Side-chain preferences of a minibinder for a Corynebacterium DUF6457 protein

The site on this Corynebacterium DUF6457 domain-containing protein posed a problem of mixed chemistry. Its helices presented aliphatic and aromatic side chains interspersed with hydroxyl and charged groups, so a binder had to cover nonpolar surface while leaving polar atoms with a partner or with access to water. All structures and all changes in binding described here were computed, and none was checked by experiment.

Target sequence: MSDSRKDSPEAMRSAHAWLTQVAEELGLPEDVVRASVKDVLDLTSAVAHNRSRPAAPVTAFLIGLAAGQAAENTSSDNLSAASKPLIERITALAEE

Starting binder sequence (94 residues): SKKYLWILYAVIFFVLAFLAANGIDEGGGGDDDVPDDDVEAFKITLQAAVRLAKKNGATDKMEKLLRLLLKLFKNNPKLYSVVKDALDELRRKQ

Here is the predicted structure of the unmutated complex.
């Protein structure tokens, strides 16, 4: 289990540490945002390895816009529920 | 619920993916360089997020997020400069 290019422990710790600061400073529900971390990291790996490394953050940004608009339209704080189907579809697309 | 939350979530997803794609941990990794193409993509996307925040009245929360990014990238001068420029743009003529 030494694949350091995917889901490395360091990348997960960095993501969670940063999200803790963001949630505290902005008053966001930390558990809702953290539920998407694995999905976003899987998407990033798929896009970076199968398409283009610089495209992965831009793709995540666009999915976040779409999911956030969907969650806002329903007055939902459930970002994970709004984002997961979109992340899965684009991850699958990147792996074609 | 506030219209600007979707912009903040978009930036959060963007930064998570950027950190993962470039292997950046919480400490910033000292003097690690990010490839110029990745820096340019980061700049373009962050500038777009700032324009959206200004249009939607989300500047207070976006400023807090940009300040967190300044701290995150304090040891990466290229990314720090990109974030600083975004913060300056956010504060210009609302």
């Amino acid at each position: 289990m030494s694949d350091s290019r995917k889901d490395s422990p360091e990348a997960m710790r960095s993501a969670h540490a940063w999200l803790t600061q963001v949630a505290e400073e902005l008053g966001l529900p930390e558990d809702v945002v953290r539920a998407s971390v694995k999905d976003v990291l899987d998407l990033t790996s798929a896009v970076a390895h199968n398409r283009s490394r610089p495209a992965a953050p831009v793709t995540a940004f666009l999915i976040g816009l779409a999911a956030g608009q969907a969650a806002e339209n329903t007055s939902s704080d459930n970002l994970s529920a709004a984002s997961k189907p979109l992340i899965e579809r684009i991850t699958a697309l990147a792996e074609e | 619920s506030k219209k600007y939350l979707w912009i903040l979530y978009a930036v959060i997803f963007f930064v998570l993916a950027f950190l993962a794609a470039n292997g950046i941990d919480e400490g910033g990794g000292g003097d690690d360089d990010v490839p110029d193409d990745d820096v340019e993509a980061f700049k373009i996307t962050l500038q777009a997020a700032v324009r959206l925040a200004k249009k939607n009245g989300a500047t207070d929360k976006m400023e807090k997020l940009l300040r967190l990014l300044l701290k995150l990238f304090k040891n990466n001068p290229k990314l720090y400069s990109v974030v600083k420029d975004a913060l300056d743009e956010l504060r210009r003529k609302q």

In the starting model, binder helix 1 supplied most of the interface, touching target Trp18 and Val22 as well as Pro57, Phe61 and Leu65. Binder helix 2 met target Arg53 and Phe61, and helix 3 covered the target stretch from Trp18 to Leu26. Each round introduced one or two mutations into the best binder so far, termed the working design, and was judged against it.

Round 1. The Ile12His and Leu72Val variant was predicted to keep the affinity of the working design. In binder helix 1, Ile12 had rested against target Trp18 and Val22, whereas histidine touched Val22 and Val33. In helix 3, the shorter Val72 no longer reached target Trp18. New contacts from binder Leu5 and Leu8 to target Leu28 and Leu26, respectively, may have offset the thinner cover on the indole. Neither mutation was kept.

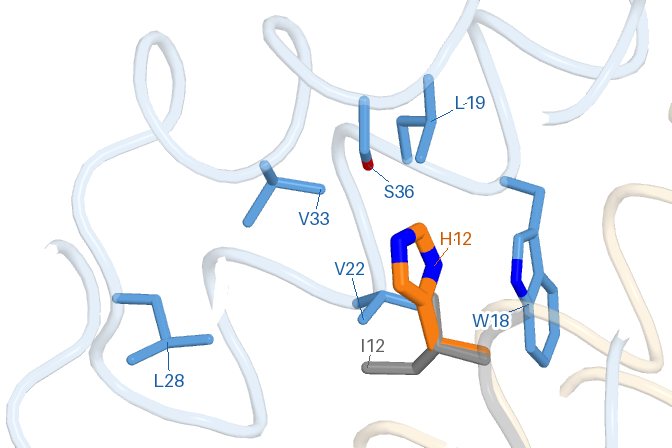
Ile12His near target Trp18, Val22 and Val33, with the old side chain in gray, the new one in orange and target residues in blue. These views use one predicted model apiece and draw its polar contacts as dashes; a bond that most other predictions lack is treated as absent in the text.

Round 2. After Ala10Gly and Leu16Phe, both in helix 1, the binder was expected to bind as before. Ala10 had sat against target Phe61, Gly64 and Leu65, which glycine only grazed. Leu16 had touched target Ala15, while the larger phenylalanine reached a nonpolar patch of target Leu19, Val37 and Val40. The two mutations could have been individually neutral or could have cancelled, and the working design was left unchanged.

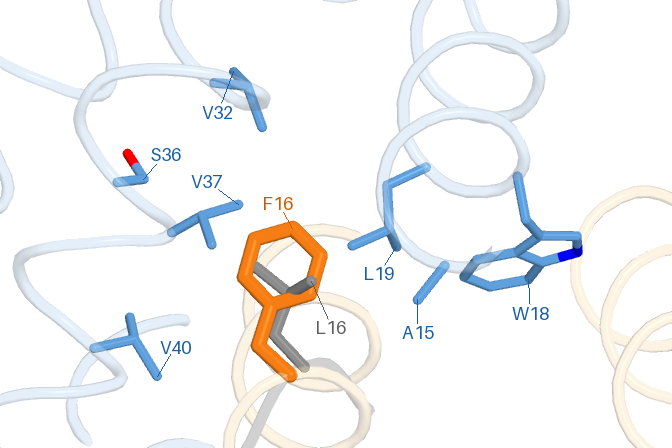
Leu16Phe with target Ala15, Leu19, Val37 and Val40.

Round 3. In silico, the affinity of the Val11Leu and Ala17Tyr variant declined steeply relative to the working design. In helix 1, Val11 had only brushed target Phe61, while the methyl group of Ala17 had fitted against target Thr44 and Pro57. The variant could not be placed reliably on the target, so there were no new contacts to examine. A phenol ring plausibly exceeded the room at binder position 17, although a contribution from Leu11 could not be excluded. Both mutations were discarded.

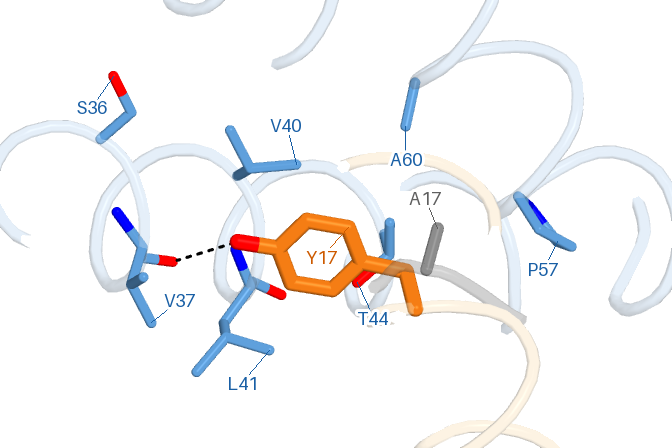
Ala17Tyr with target Val40, Leu41, Thr44 and Pro57.

Round 4. With Leu19Met and Glu26Ser, interaction with the target was predicted to be favoured. Binder Leu19 in helix 1 had made no lasting target contact, but the longer, flexible methionine reached target Trp18. In the following loop, Ser26 preserved the backbone hydrogen bond to target Ser14 and the contact with Ala17 that glutamate had made, and added packing against Ser14 and Trp18. Binder Leu16 also joined in around target Trp18. Fuller burial of that indole was a reasonable explanation, though the credit could not be divided between the mutations. Both entered the working design.

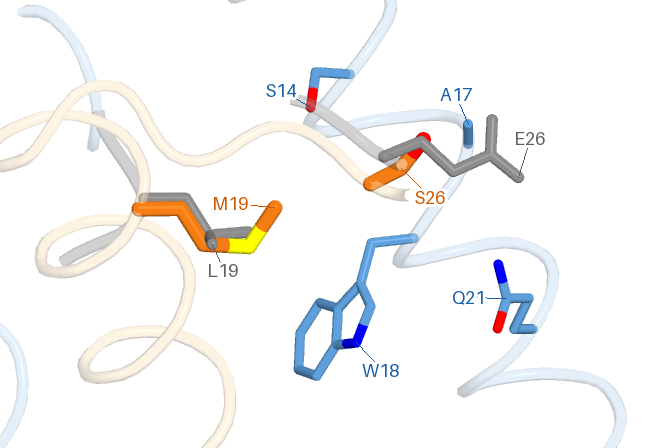
Glu26Ser and Leu19Met with target Ser14, Ala17, Trp18 and Gln21.

Round 5. The Arg67His variant was computed to retain the affinity of the working design. Arg67 in binder helix 3 had formed a salt bridge with target Glu25, and the shorter, mostly uncharged histidine made no persistent contact. The ion pair apparently contributed little, as is common where water competes for both charges. Arginine was retained.

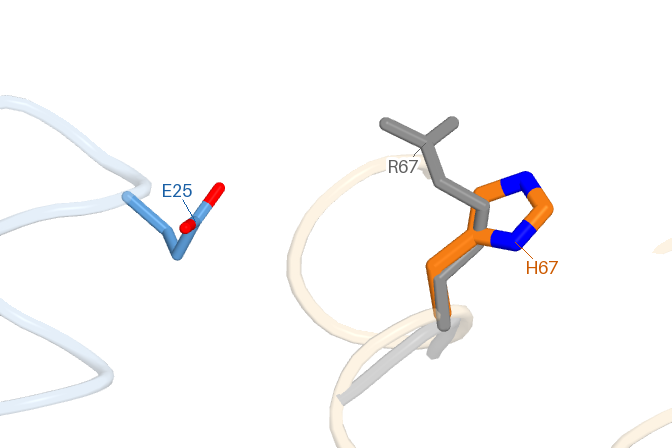
Arg67His with target Glu25.

Round 6. After Leu5Tyr, the modelled binder held the target about as tightly as before. Near the start of helix 1, leucine had only skimmed target Leu28. Tyrosine packed against it more fully, and binder Leu8 gained a contact with target Leu26. This extra packing, perhaps too peripheral to matter, brought no evident benefit, and the mutation was not adopted.

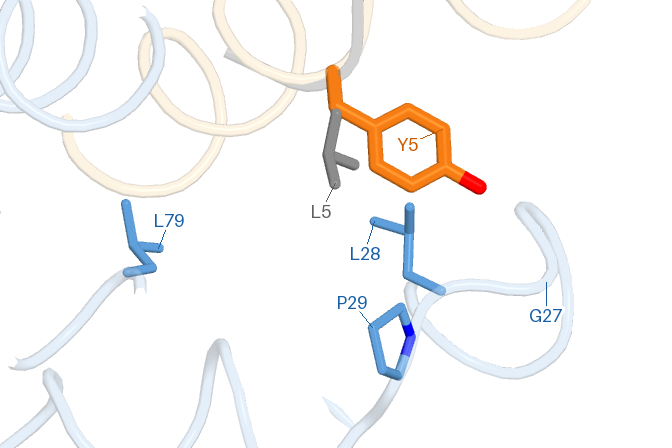
Leu5Tyr with target Leu28, Pro29 and Leu79.

Round 7. The computed affinity of the Phe13Tyr and Ala21Leu variant improved over the working design. In the middle of helix 1, Phe13 had occupied a pocket lined by target Ser36, Val40, Ala60, Gly64 and Ser83. Tyrosine kept these contacts, added Ile63 and Leu79, and hydrogen-bonded to both serines. Its hydroxyl, able to donate and accept, appeared well suited to a nonpolar pocket containing two polar groups. Further along the helix, Leu21 kept the backbone hydrogen bond to target Arg53 and added packing against Arg53 and Pro57. Either mutation or both could have produced the gain, and they were carried forward together.

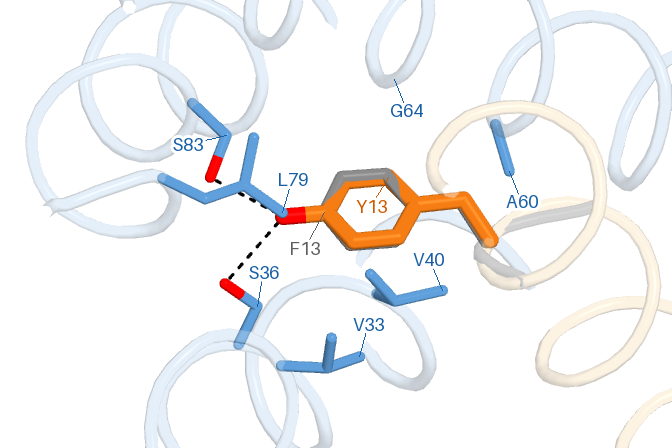
Phe13Tyr with target Ser36, Val40, Ala60, Leu79 and Ser83.

Round 8. With Leu16Lys and Asp37Glu, interaction with the target was disfavoured in the model. Leu16 in helix 1 had lain against target Ala15, Trp18 and Leu19. Lysine instead ran past target Leu19, Val37 and Val40 to hydrogen-bond with the backbone of Val33 and Ala35. In binder helix 2, Glu37 touched target Pro54 just as aspartate had. The likelier cause was therefore the lysine, whose hydrogen bonds may not have repaid the cost of bringing a charge into nonpolar surroundings. The pair was rejected.

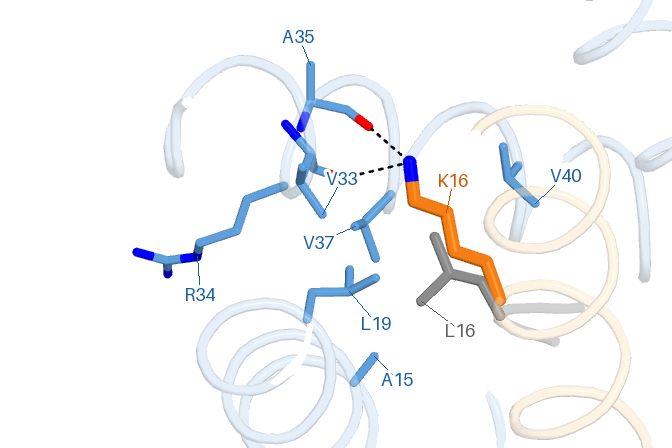
Leu16Lys with target Leu19, Val33, Ala35, Val37 and Val40.

Round 9. The Ala10Met and Thr45Val variant was predicted to lose a great deal of affinity. Met10 in helix 1 contacted target Phe61 and Leu65, as alanine had, and Val45 in helix 2 kept the contact with Phe61. Elsewhere, binder Ala20, Asp37 and Asp38 lost their packing against target Leu41, Pro54 and Arg53, respectively. The local contacts did not explain so large a loss. One possibility was that methionine wedged apart closely apposed helices, though removal of the threonine hydroxyl may also have mattered. Neither mutation was kept.

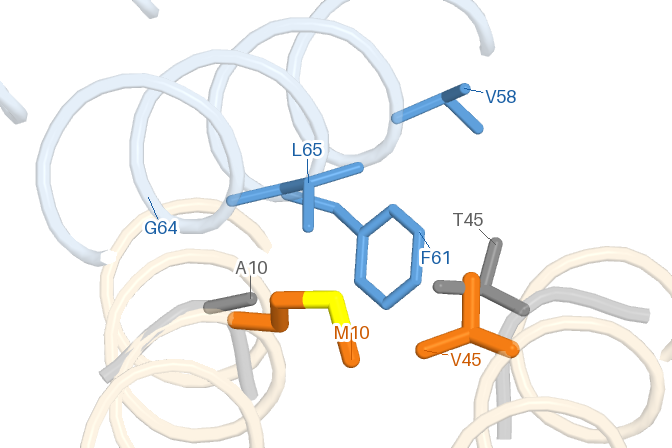
Ala10Met and Thr45Val with target Val58, Phe61, Gly64 and Leu65.

Round 10. After Leu21Phe and Lys64His, the binder was expected to bind far more loosely. Phe21 in helix 1 touched target Lys6, Ala48 and Arg53, but gave up the backbone hydrogen bond to Arg53 and the packing against Pro57 that leucine had provided. In helix 3, His64 preserved the contacts with target Glu25 and Leu26 and added a hydrogen bond to Glu25. This contrast suggested, without proving, that the rigid ring had displaced the end of helix 1. The working design stayed as it was.

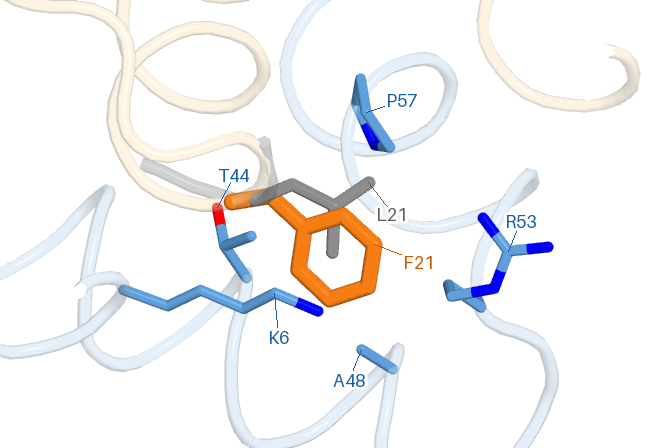
Leu21Phe with target Lys6, Ala48, Arg53 and Pro57.

Round 11. In silico, the affinity of the Ile12Leu and Ser26Pro variant fell below that of the working design. Leu12 in helix 1 kept the contacts with target Trp18 and Val22 and added Leu19. In the loop, serine had touched target Ser14, Ala17 and Trp18, whereas proline touched only Trp18. Binder Leu16 and Leu65 also came away from that tryptophan. Proline restricts the backbone and lacks an amide hydrogen, so it may have reshaped the loop, but its effect was not isolated. Both mutations were dropped.

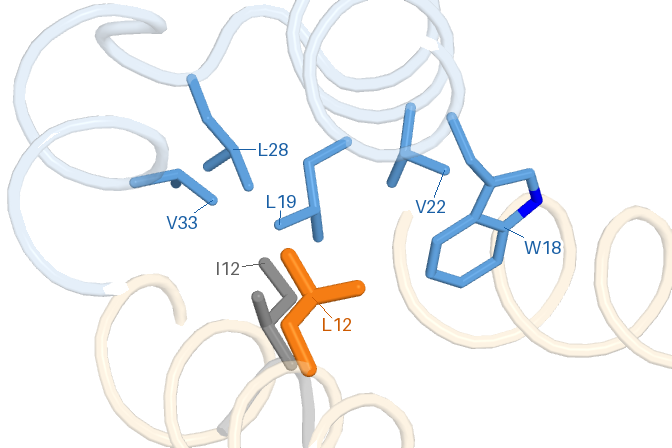
Ile12Leu with target Trp18, Leu19 and Val22.

Round 12. With Ala10Gly alone, interaction with the target was predicted to be favoured. Alanine in helix 1 had pressed against target Phe61 and Leu65, while glycine made only glancing contact with these and with Gly64. Binder Leu5 gained packing against target Leu28. Glycine usually costs helix stability, but here removing the methyl group may have let the helices settle together, consistent with the loss seen when methionine was present. The same mutation had shown no benefit in round 2, where it accompanied Leu16Phe in an earlier design. It now entered the working design.

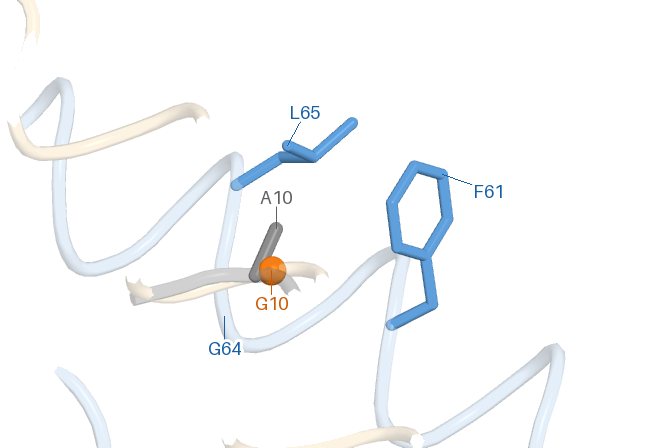
Ala10Gly with target Phe61, Gly64 and Leu65.

Round 13. The Ala17Lys and Leu69Phe variant was computed to lose much of its affinity. Lys17 in helix 1 kept the contacts of alanine with target Thr44 and Pro57, added Ala56, and hydrogen-bonded to Thr44 and the backbone of Leu41. Phe69 in helix 3 lay against target Trp18, as leucine had. Meanwhile, binder Leu5, Leu21 and Asp37 lost contact with target Leu28, Thr44 and Pro54, respectively. Together with round 3, this suggested that binder position 17 had little room for a large side chain, even one that found polar partners. The variant was discarded.

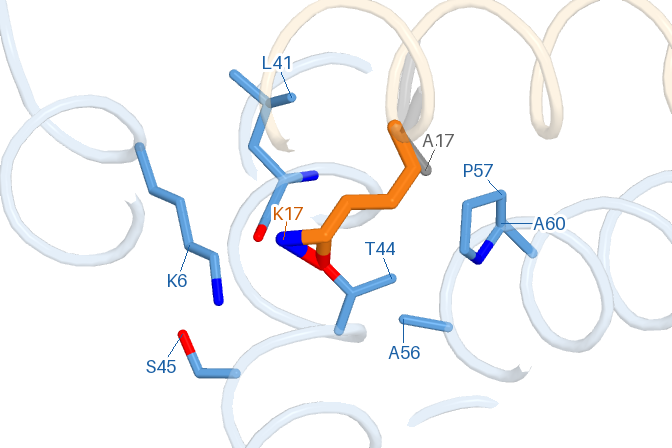
Ala17Lys with target Leu41, Thr44, Ala56 and Pro57.

Round 14. After Phe14Met and Lys61Arg, the binder was expected to bind much as before. Phe14 in helix 1 had covered target Pro57, Val58 and Phe61, and methionine retained all but Val58. In helix 3, Arg61 kept the hydrogen bond to the backbone of target Leu26 and also packed against that residue. Each replacement seemed to preserve the essential chemistry, and neither was adopted.

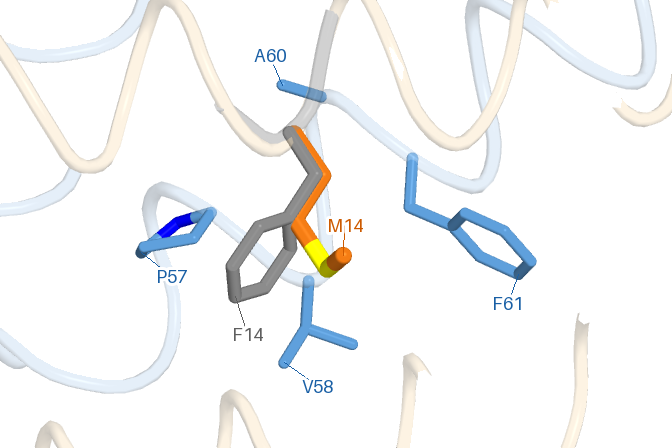
Phe14Met with target Pro57, Val58, Ala60 and Phe61.

Round 15. The modelled affinity of the Ile12Met variant was on par with the working design. Ile12 in helix 1 had by now touched only target Val22, and methionine extended to Leu28 and Val33 as well. As in round 1, the position appeared permissive, with little to gain from a longer reach. Isoleucine was retained.

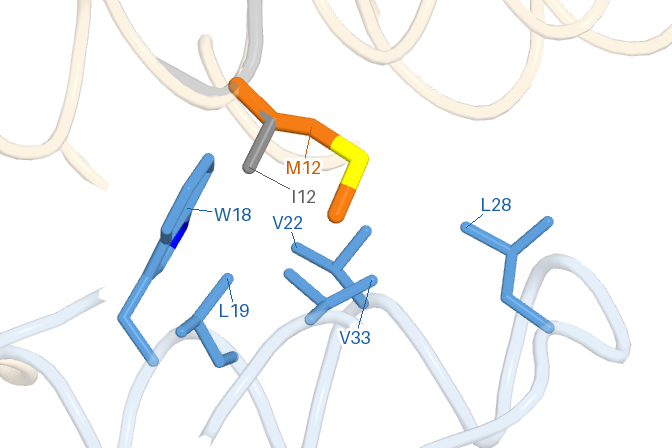
Ile12Met with target Val22, Leu28 and Val33.

Round 16. With Asp38Asn, interaction with the target was predicted to be essentially unaffected. Asp38 in helix 2 had formed a salt bridge with target Arg53, whereas the neutral asparagine rested against Pro54. Hydrogen bonds from binder Asn22 to target Arg53 and from binder Ser26 to target Ser14 also disappeared. These polar links apparently offered little net advantage over hydration. The mutation was not kept.

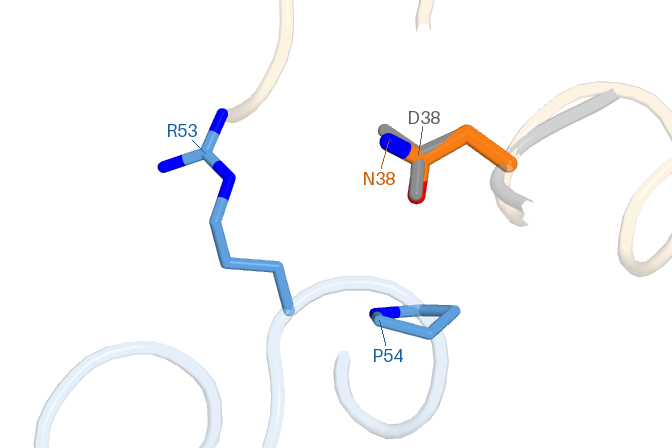
Asp38Asn with target Arg53 and Pro54.

The best design overall was the one obtained in round 12, carrying Ala10Gly, Phe13Tyr, Leu19Met, Ala21Leu and Glu26Ser. It was predicted to bind far better than the starting binder, and its interface was modelled with confidence.

Final binder sequence: SKKYLWILYGVIYFVLAFMALNGIDSGGGGDDDVPDDDVEAFKITLQAAVRLAKKNGATDKMEKLLRLLLKLFKNNPKLYSVVKDALDELRRKQ

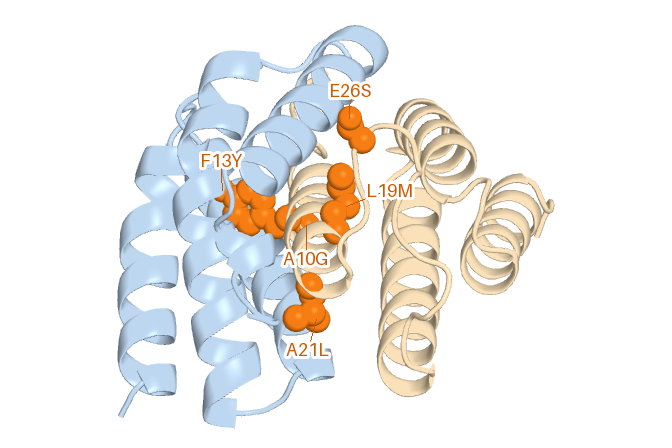
The final complex, with the target in pale blue, the binder in pale orange and the side chains that differ from the start as orange spheres.

Taken together, the predictions favoured an interface carried by a closely fitted binder helix 1. They preferred glycine at position 10, facing target Phe61 and Leu65, and alanine at position 17, facing target Thr44 and Pro57. They also favoured tyrosine at position 13, bridging target Ser36 and Ser83, along with leucine at position 21 against target Arg53 and Pro57. Around target Trp18, the preferred arrangement combined binder Leu16, Met19 and Ser26 with the leucines of helix 3. Of the adopted mutations, only Ala10Gly was tested alone, so the other preferences rested on pairs.

The predictions disfavoured variants with large side chains at binder positions 10 or 17, lysine at 16, phenylalanine at 21 or proline at 26, each seen alongside a second mutation. They were largely indifferent to extra packing from positions 5 and 12 and to the salt bridges from positions 38 and 67. What they favoured was small residues where the helices met, nonpolar cover for the target tryptophan, and a hydroxyl where the pocket offered it partners.